# Fitting an antibody to a BrnT family toxin

How do you grip a surface that is oily in one spot and charged in the next? Our target, a BrnT family toxin from Pseudomonadota, sets aromatic and aliphatic side chains among glutamates and arginines. A binder has to cover the former without stranding the latter away from water.

Here is the target: MDYIKKKEFEWDEDKNSKCKKLRGFQFKDITNAFLDPHRCITPDTRHDYGEERFELLAKHDEILFVVIYTFREEAIRIISARKANEREKKRYKNHAHYG

And here is our starting antibody Fv: VH: EVQLVESGGGLVQPGGSLRLSCAASGFDFSIYTMHWVRQAPGKGLEWVAYINTYSGSTYYADSVKGRFTISADTSKNTAYLQMNSLRAEDTAVYYCARDLFYGLLVGMGYWGQGTLVTVSS VL: DIQMTQSPSSLSASVGDRVTITCRASQSISYYLAWYQQKPGKAPKLLIYSERRLRSGVPSRFSGSRSGTDFTLTISSLQPEDFATYYCQQTKSPPLTFGQGTKVEIK

Backbone model:
Amino acid sequence: MDYIKKKEFEWDEDKNSKCKKLRGFQFKDITNAFLDPHRCITPDTRHDYGEERFELLAKHDEILFVVIYTFREEAIRIISARKANEREKKRYKNHAHYG
Amino acid sequence: EVQLVESGGGLVQPGGSLRLSCAASGFDFSIYTMHWVRQAPGKGLEWVAYINTYSGSTYYADSVKGRFTISADTSKNTAYLQMNSLRAEDTAVYYCARDLFYGLLVGMGYWGQGTLVTVSS
Amino acid sequence: DIQMTQSPSSLSASVGDRVTITCRASQSISYYLAWYQQKPGKAPKLLIYSERRLRSGVPSRFSGSRSGTDFTLTISSLQPEDFATYYCQQTKSPPLTFGQGTKVEIK
Repeated sequence: MDYIKKKEFEWDEDKNSKCKKLRGFQFKDITNAFLDPHRCITPDTRHDYGEERFELLAKHDEILFVVIYTFREEAIRIISARKANEREKKRYKNHAHYG
Repeated sequence: EVQLVESGGGLVQPGGSLRLSCAASGFDFSIYTMHWVRQAPGKGLEWVAYINTYSGSTYYADSVKGRFTISADTSKNTAYLQMNSLRAEDTAVYYCARDLFYGLLVGMGYWGQGTLVTVSS
Repeated sequence: DIQMTQSPSSLSASVGDRVTITCRASQSISYYLAWYQQKPGKAPKLLIYSERRLRSGVPSRFSGSRSGTDFTLTISSLQPEDFATYYCQQTKSPPLTFGQGTKVEIK
């Protein structure tokens, strides 16, 4: 049984390890960004991924993150995560918010 | 297993008050959105309110705004609906429900069996 | 507020029929739509979320689709247990409005 995948979340451990190494945080460290009442969520249709993907623009501990995710059964699958750039910070500030 | 049990329904006169409870178990209550949905006899579903249990943010349908208050007590794993200034049109079965995913609003994946509120003279 | 207009309000069908139920949003809601099934005296059950994603355990004869602001629930081959009332709900922004419902009855 694979308990690397939490009840609420799952991810590819190689991508998580790469994120930790290159960006200084793990996916588990930013799952609370999904609880940001001011979050922005948009479809990620930039590529044909063979599945629907979504972009979360949301804060955790006053840092704005961009998280690409999809759904697997009753879990959120985190595909990638990074800190937001200045354009994305502006988009977040200008967005109408619903929690 | 996820369980939601509503209680507190009953018969009340117009202008009265009633407090509904939704006891939750089988999941981390502090990270899911909780909803109240009602259904008048023979009628369709009407969304009433939700609370983000983590942030405390609340939202209401226009038909109940100013009269109903949704709240949550994470120490008791219980959501509440305080209903004041009740009207005949508030007569319904009241369901509590939990959103399907951590923090999101995609659909109500878990429902209680409902509690009946009757507002009549 | 976003209004959800559901049609038809009722339909009669036989086991094995293909059934189509439509829900139209008064404005763009992207993929933020859920479908529910409700049987008399029971709480609703979530069938589909995010327009077309089947909830775990929902039979594959159920499917969802979208064209603009028009959303469709399709039952490819109606089974005896599918006689129920079906509701759509937009999940983009509060108030999280439901459609009026579609009662599917045995012919």

All the structures and binding effects we will discuss are computed, not measured, and they could be mistaken. I call antibody residues heavy or light, numbered sequentially along each chain. A script chooses the mutations, and each trial builds on the best design so far, the working design. Since mutations arrive in groups, any reason I offer is an inference.

## CDR-L2 and the target's aromatic patch

Trial 1 is heavy L105→R + light E51→Y + light R53→F + light S56→K, and predicted affinity for the target goes up. Light R53 lay against target F71 and hydrogen-bonded to its backbone, but sat near the like charge of target R72. Phenylalanine gives up that bond, removes the repulsion and covers both target F54 and F71.

Light Y51 meets and hydrogen-bonds to target E52, where the old glutamate made no lasting contact, and light K56 bonds through its backbone to target E74. Heavy R105 looks less comfortable, leaving target G99 to sit near target R39. We cannot divide the credit, and all four mutations enter the working design.

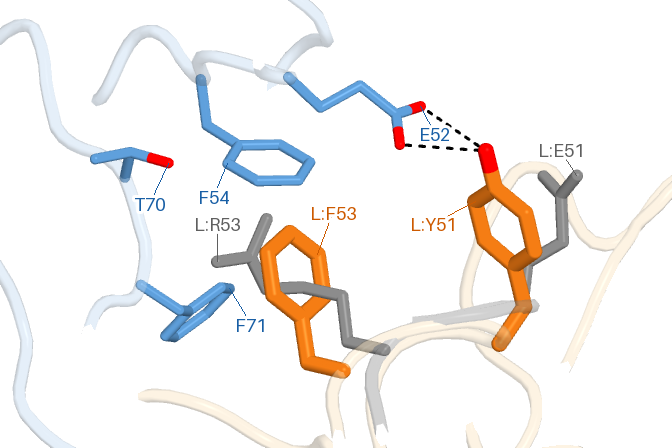
Light R53→F and light E51→Y beside target E52, F54 and F71, with old side chains gray, new ones orange and target residues blue. Dashes in these pictures mark polar contacts in a single prediction; the text follows the consensus of the predictions, so the two can differ.

In trial 2, with heavy Y32→H + light Y32→N + light F53→E, modelled engagement of the target wanes. Light E53 abandons target F54 and F71 and merely grazes target E52, another acid. Heavy H32 loses the tyrosine's hydrogen bond to target E8, while light N32 gives up a marginal touch on target I41. Uncovering the aromatic patch is a plausible cost.

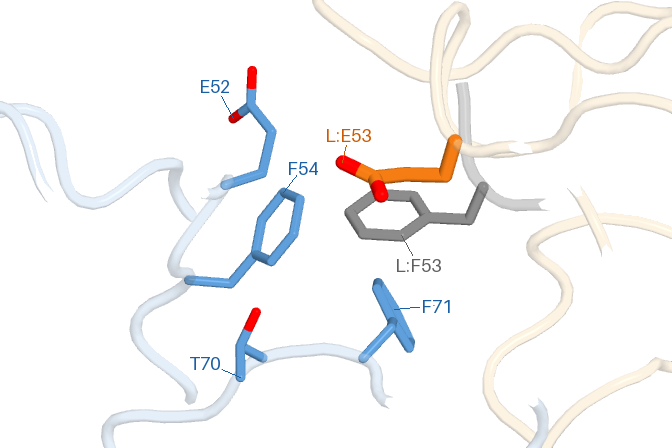
Light F53→E near target E52, F54 and F71.

## CDR-H3 and its neighbours

Trial 3, heavy L100→R + heavy Y102→R, is a predicted step backward from the working design. Yet both arginines find salt bridges, heavy R100 with target E74 and heavy R102 with target E8. The latter also stays against target F9 and L35, as the tyrosine did. Perhaps the bridges fail to repay the cost of pulling charges out of water.

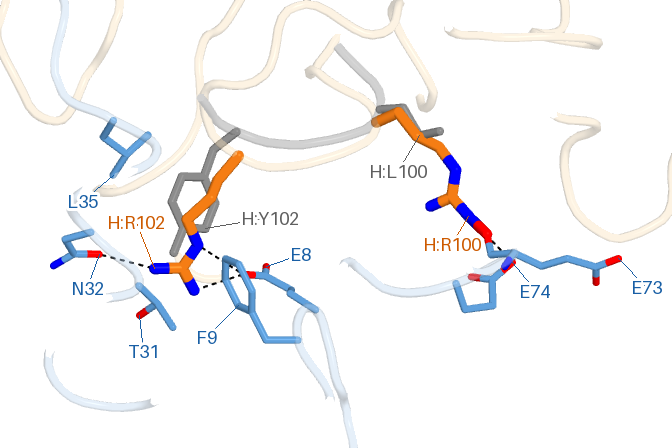
Heavy Y102→R and heavy L100→R with target E8, F9, L35 and E74.

Under trial 4's heavy R98→T + heavy G103→K + light Y31→S + light S50→D, computed affinity moves sharply downward. The variant cannot be placed reliably, so we have only the old contacts to reason from. Heavy G103 bonded through its backbone to target R39, where lysine would bring bulk and like charge. Light Y31 covered target P43 and F54, and light S50 touched target F71, nonpolar neighbours ill suited to serine and aspartate. Heavy R98 only brushed target E8.

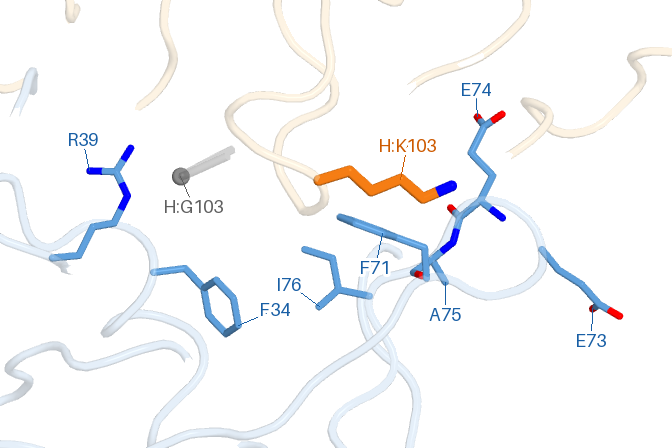
Heavy G103→K laid onto the earlier design's pose, near target F34, R39 and F71.

Trial 5 brings heavy L100→P + heavy L104→P + heavy R105→L + light S93→N, and predicted affinity goes down steeply, again with no trustworthy pose. Heavy L104 had nestled among target F34, Y69, F71 and I76, and heavy L100 against target E74. Prolines restrict the backbone and may distort this loop, outweighing any relief from removing the charge beside target R39. Light S93's contact with target Y98 is also at stake.

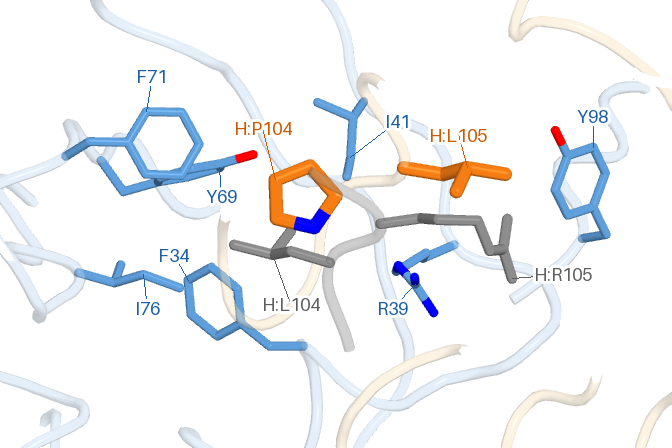
Heavy L104→P and heavy R105→L among target F34, R39, Y69, F71 and I76.

## Around target E8, P43 and F71

With heavy Y32→K + light Y49→V, trial 6, modelled engagement wanes greatly. Heavy K32 replaces the tyrosine's ring contact and hydrogen bond to target E8 with a salt bridge. Light position 49, in the framework, loses hold of target F71, apparently because valine is too short. Once more, a new ion pair does not rescue the variant.

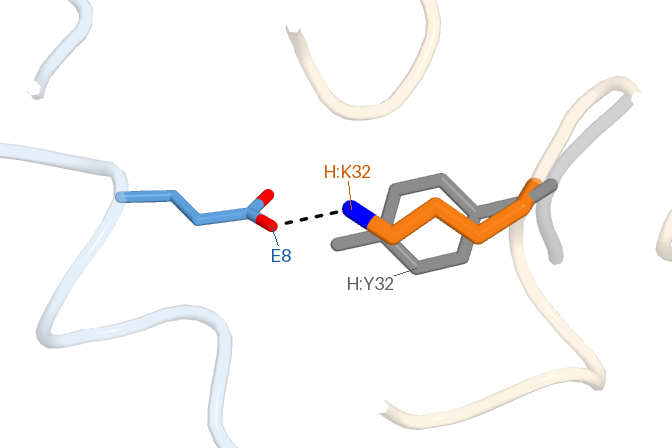
Heavy Y32→K beside target E8.

Trial 7, light Y31→F + light F53→I, is a computed step backward. Light F31 keeps target P43 and F54 and adds target I41. Light I53, however, holds only target F71, letting go of target F54. That suggests the flat reach of a ring matters at light 53, beyond simple oiliness.

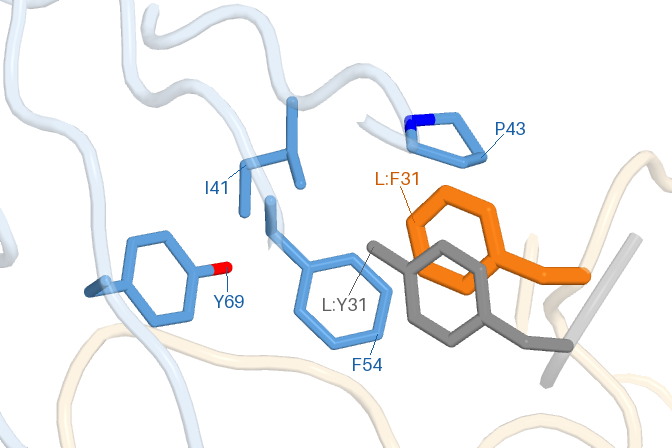
Light Y31→F with target I41, P43 and F54.

Under heavy L100→I + light Y49→S, trial 8, expected affinity moves downward. Heavy I100 leaves target E74 and only skims target E8. Light S49, like the valine before it, fails to reach target F71. Heavy R98 gains a salt bridge to target E8, evidently not enough.

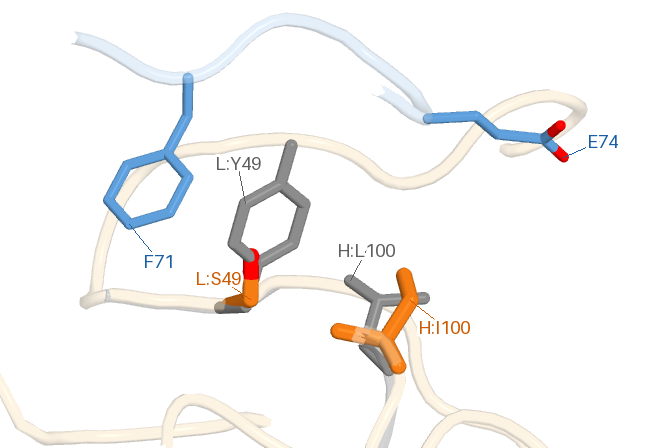
Light Y49→S and heavy L100→I near target F71 and E74.

## The CDR-H3 tip and the flanking light loops

Trial 9 combines heavy Y102→W + heavy G103→S + heavy R105→P + light K56→S, and predicted affinity goes down. Heavy W102 retains target E8, F9 and L35, reaches target K5 and hydrogen-bonds to target E8. Heavy S103 keeps the backbone bond to target R39 and adds target E8, F9 and F34. Light S56 holds target E74 as lysine did.

These contacts hardly explain the loss. Heavy P105, scarcely in contact with target R39, may strain the loop, and heavy Y50 and N52 both release target G99.

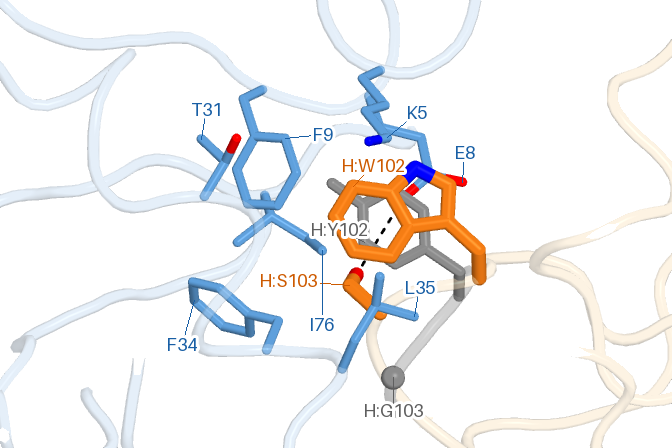
Heavy Y102→W and heavy G103→S with target K5, E8, F9, F34 and L35.

In trial 10, heavy R105→H + light Y49→I + light R55→T, modelled engagement persists essentially unchanged, so the working design stays. Heavy H105 escapes the repulsion from target R39, settles against target I41, F54, Y69 and F71, and hydrogen-bonds to that tyrosine. Light I49 still reaches target F71, which valine and serine could not. But light T55 forfeits the salt bridge to target E74, so gains and losses may cancel.

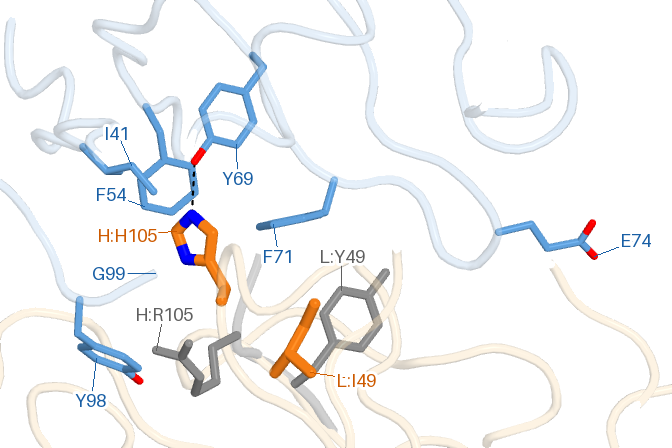
Heavy R105→H and light Y49→I with target I41, F54, Y69 and F71.

Trial 11, heavy R98→T + heavy L100→F + light Y31→Q, is a large predicted step backward, and the binding geometry is uncertain. Glutamine puts a polar group where light Y31 covered target P43 and F54, and phenylalanine may crowd heavy L100's place by target E74. Heavy R98→T also appeared in trial 4, so that arginine could support the loop despite its faint contact with the target.

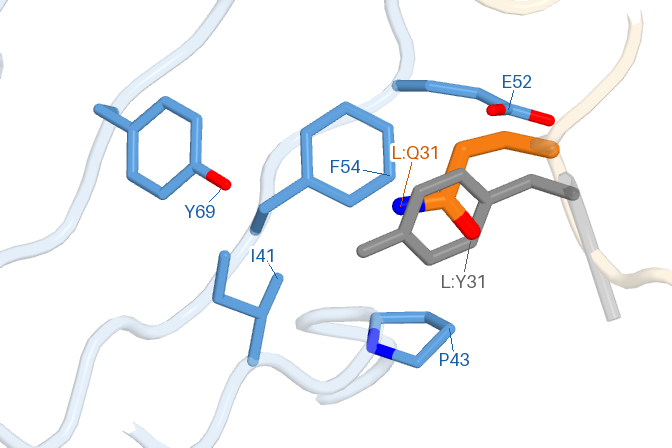
Light Y31→Q near target I41, P43 and F54.

Under trial 12's heavy L104→I + light Y31→V + light S93→T, computed affinity does not move appreciably, and we keep the working design. Each replacement inherits the old contacts: heavy I104 with target F34, Y69, F71 and I76, light V31 with target P43 and F54, and light T93 with target Y98. Light 31 thus seems able to manage without a ring, given a nonpolar side chain.

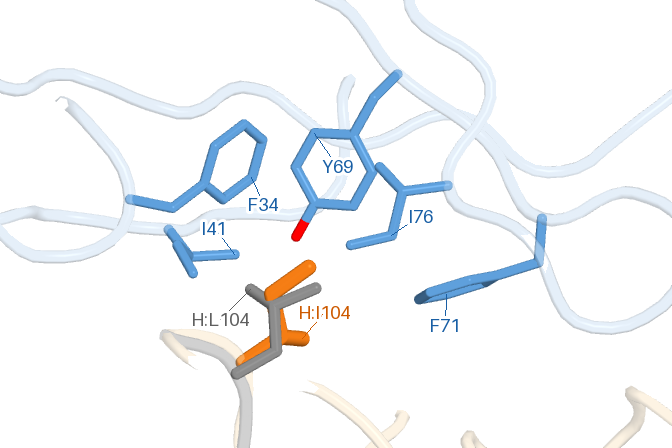
Heavy L104→I among target F34, Y69, F71 and I76.

## The loop around target E74

Trial 13 is heavy Y110→W + light F53→Y + light R55→D, and predicted affinity goes down heavily, leaving no dependable pose. The clearest suspect is light D55, which puts an acid where arginine paired with target E74. Losing that bridge was tolerable in trial 10, but reversing the charge may not be. Light Y53 also adds a hydroxyl by target F54 and F71, and heavy W110 enlarges a residue that only grazed target E74.

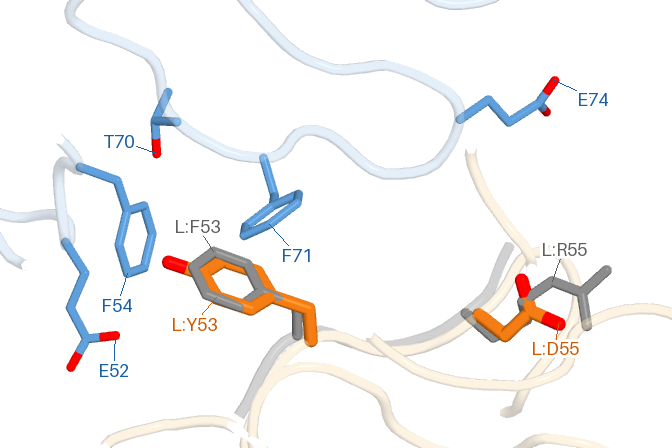
Light F53→Y and light R55→D near target F54, F71 and E74.

With heavy L100→N + heavy F101→W, trial 14, modelled engagement falls away badly, and the complex cannot be placed with confidence. Heavy F101 had fitted among target E8, F71, E74, A75 and I76, where tryptophan may be too large. Asparagine meanwhile replaces leucine's nonpolar surface against target E74.

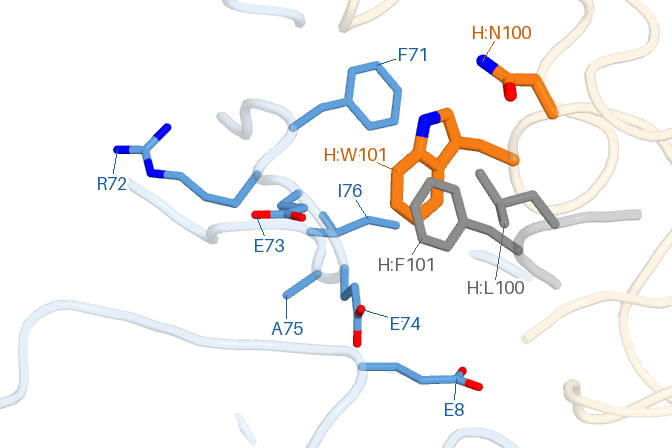
Heavy F101→W and heavy L100→N by target F71, E74, A75 and I76.

## Target F9, L35 and the C-terminal tail

Trial 15, heavy Y102→F + light Y32→G, is a predicted improvement over the working design. Heavy F102 keeps target E8, F9 and L35, trading a hydrogen bond to target T31's backbone for one from its own backbone to target E8. Light G32 gives up only a glancing contact with target I41, and light F53 now also meets target E52. Removing the light tyrosine may let the chain settle, though the contacts leave the cause open. Both mutations carry forward.

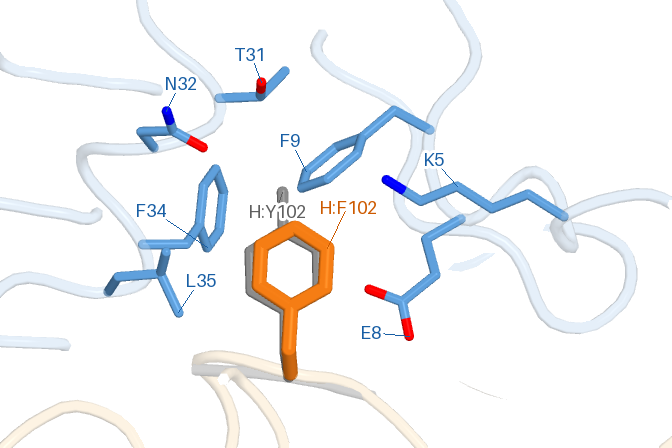
Heavy Y102→F with target E8, F9, T31 and L35.

Under trial 16's heavy Y59→W + heavy F102→Y + heavy G103→S, computed affinity moves upward, and all three are kept. Heavy W59 lies against target Y98 as the tyrosine did, and adds a hydrogen bond to its backbone. Heavy Y50 shifts its bond from target G99 to that same backbone, while heavy S57 meets target G99.

Heavy Y102 returns against target E8, F9 and L35, so either ring seems acceptable. Heavy S103 preserves the backbone bond to target R39, which suggests serine alone did not sink trial 9. A better hold on the tail is a plausible source of the gain.

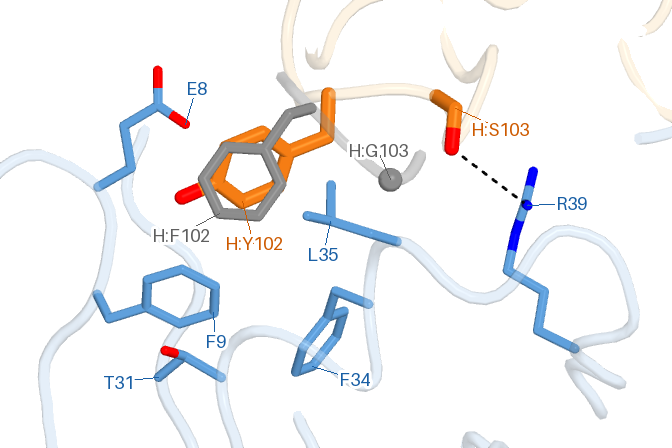
Heavy F102→Y and heavy G103→S with target E8, F9, L35 and R39.

## What this surface asks for

That variant is our overall best, with a confidently modelled interface and predicted binding far better than the start. It carries heavy Y59→W + heavy G103→S + heavy L105→R + light Y32→G + light E51→Y + light R53→F + light S56→K.

Its sequence is: VH: EVQLVESGGGLVQPGGSLRLSCAASGFDFSIYTMHWVRQAPGKGLEWVAYINTYSGSTWYADSVKGRFTISADTSKNTAYLQMNSLRAEDTAVYYCARDLFYSLRVGMGYWGQGTLVTVSS VL: DIQMTQSPSSLSASVGDRVTITCRASQSISYGLAWYQQKPGKAPKLLIYSYRFLRKGVPSRFSGSRSGTDFTLTISSLQPEDFATYYCQQTKSPPLTFGQGTKVEIK

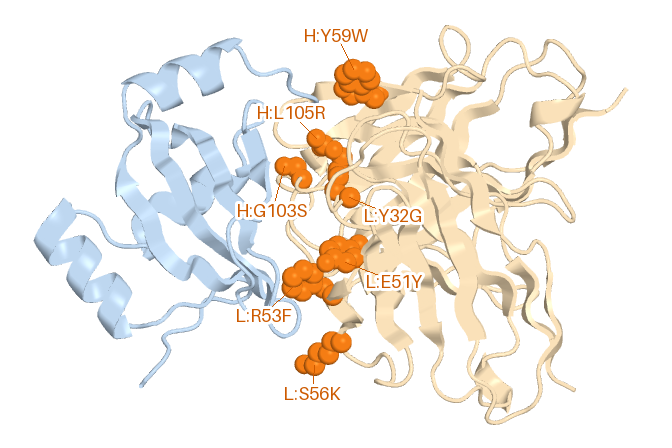
The final complex, with the target pale blue, the binder pale orange and side chains that differ from the start as orange spheres.

The predictions favor covering the target's aromatic patch: phenylalanine at light 53 across target F54 and F71, a nonpolar side chain long enough to reach target F71 at light 49, and tyrosine or valine at light 31 over target P43. In CDR-H3 they favor leucine at heavy 100, phenylalanine at 101, tyrosine or phenylalanine at 102, glycine or serine at 103, and leucine or isoleucine at 104.

Around that core, they favor tyrosines at heavy 32 and light 51 for target E8 and E52, arginines at light 52 and 55 for target E52 and E74, and tryptophan at heavy 59 for target Y98.

They weigh against prolines in CDR-H3, acids facing target E52 or E74, and polar replacements over the aromatic patch. And though these mutations were never tested singly, every variant that trades an interface tyrosine for a salt bridge is predicted to bind less well.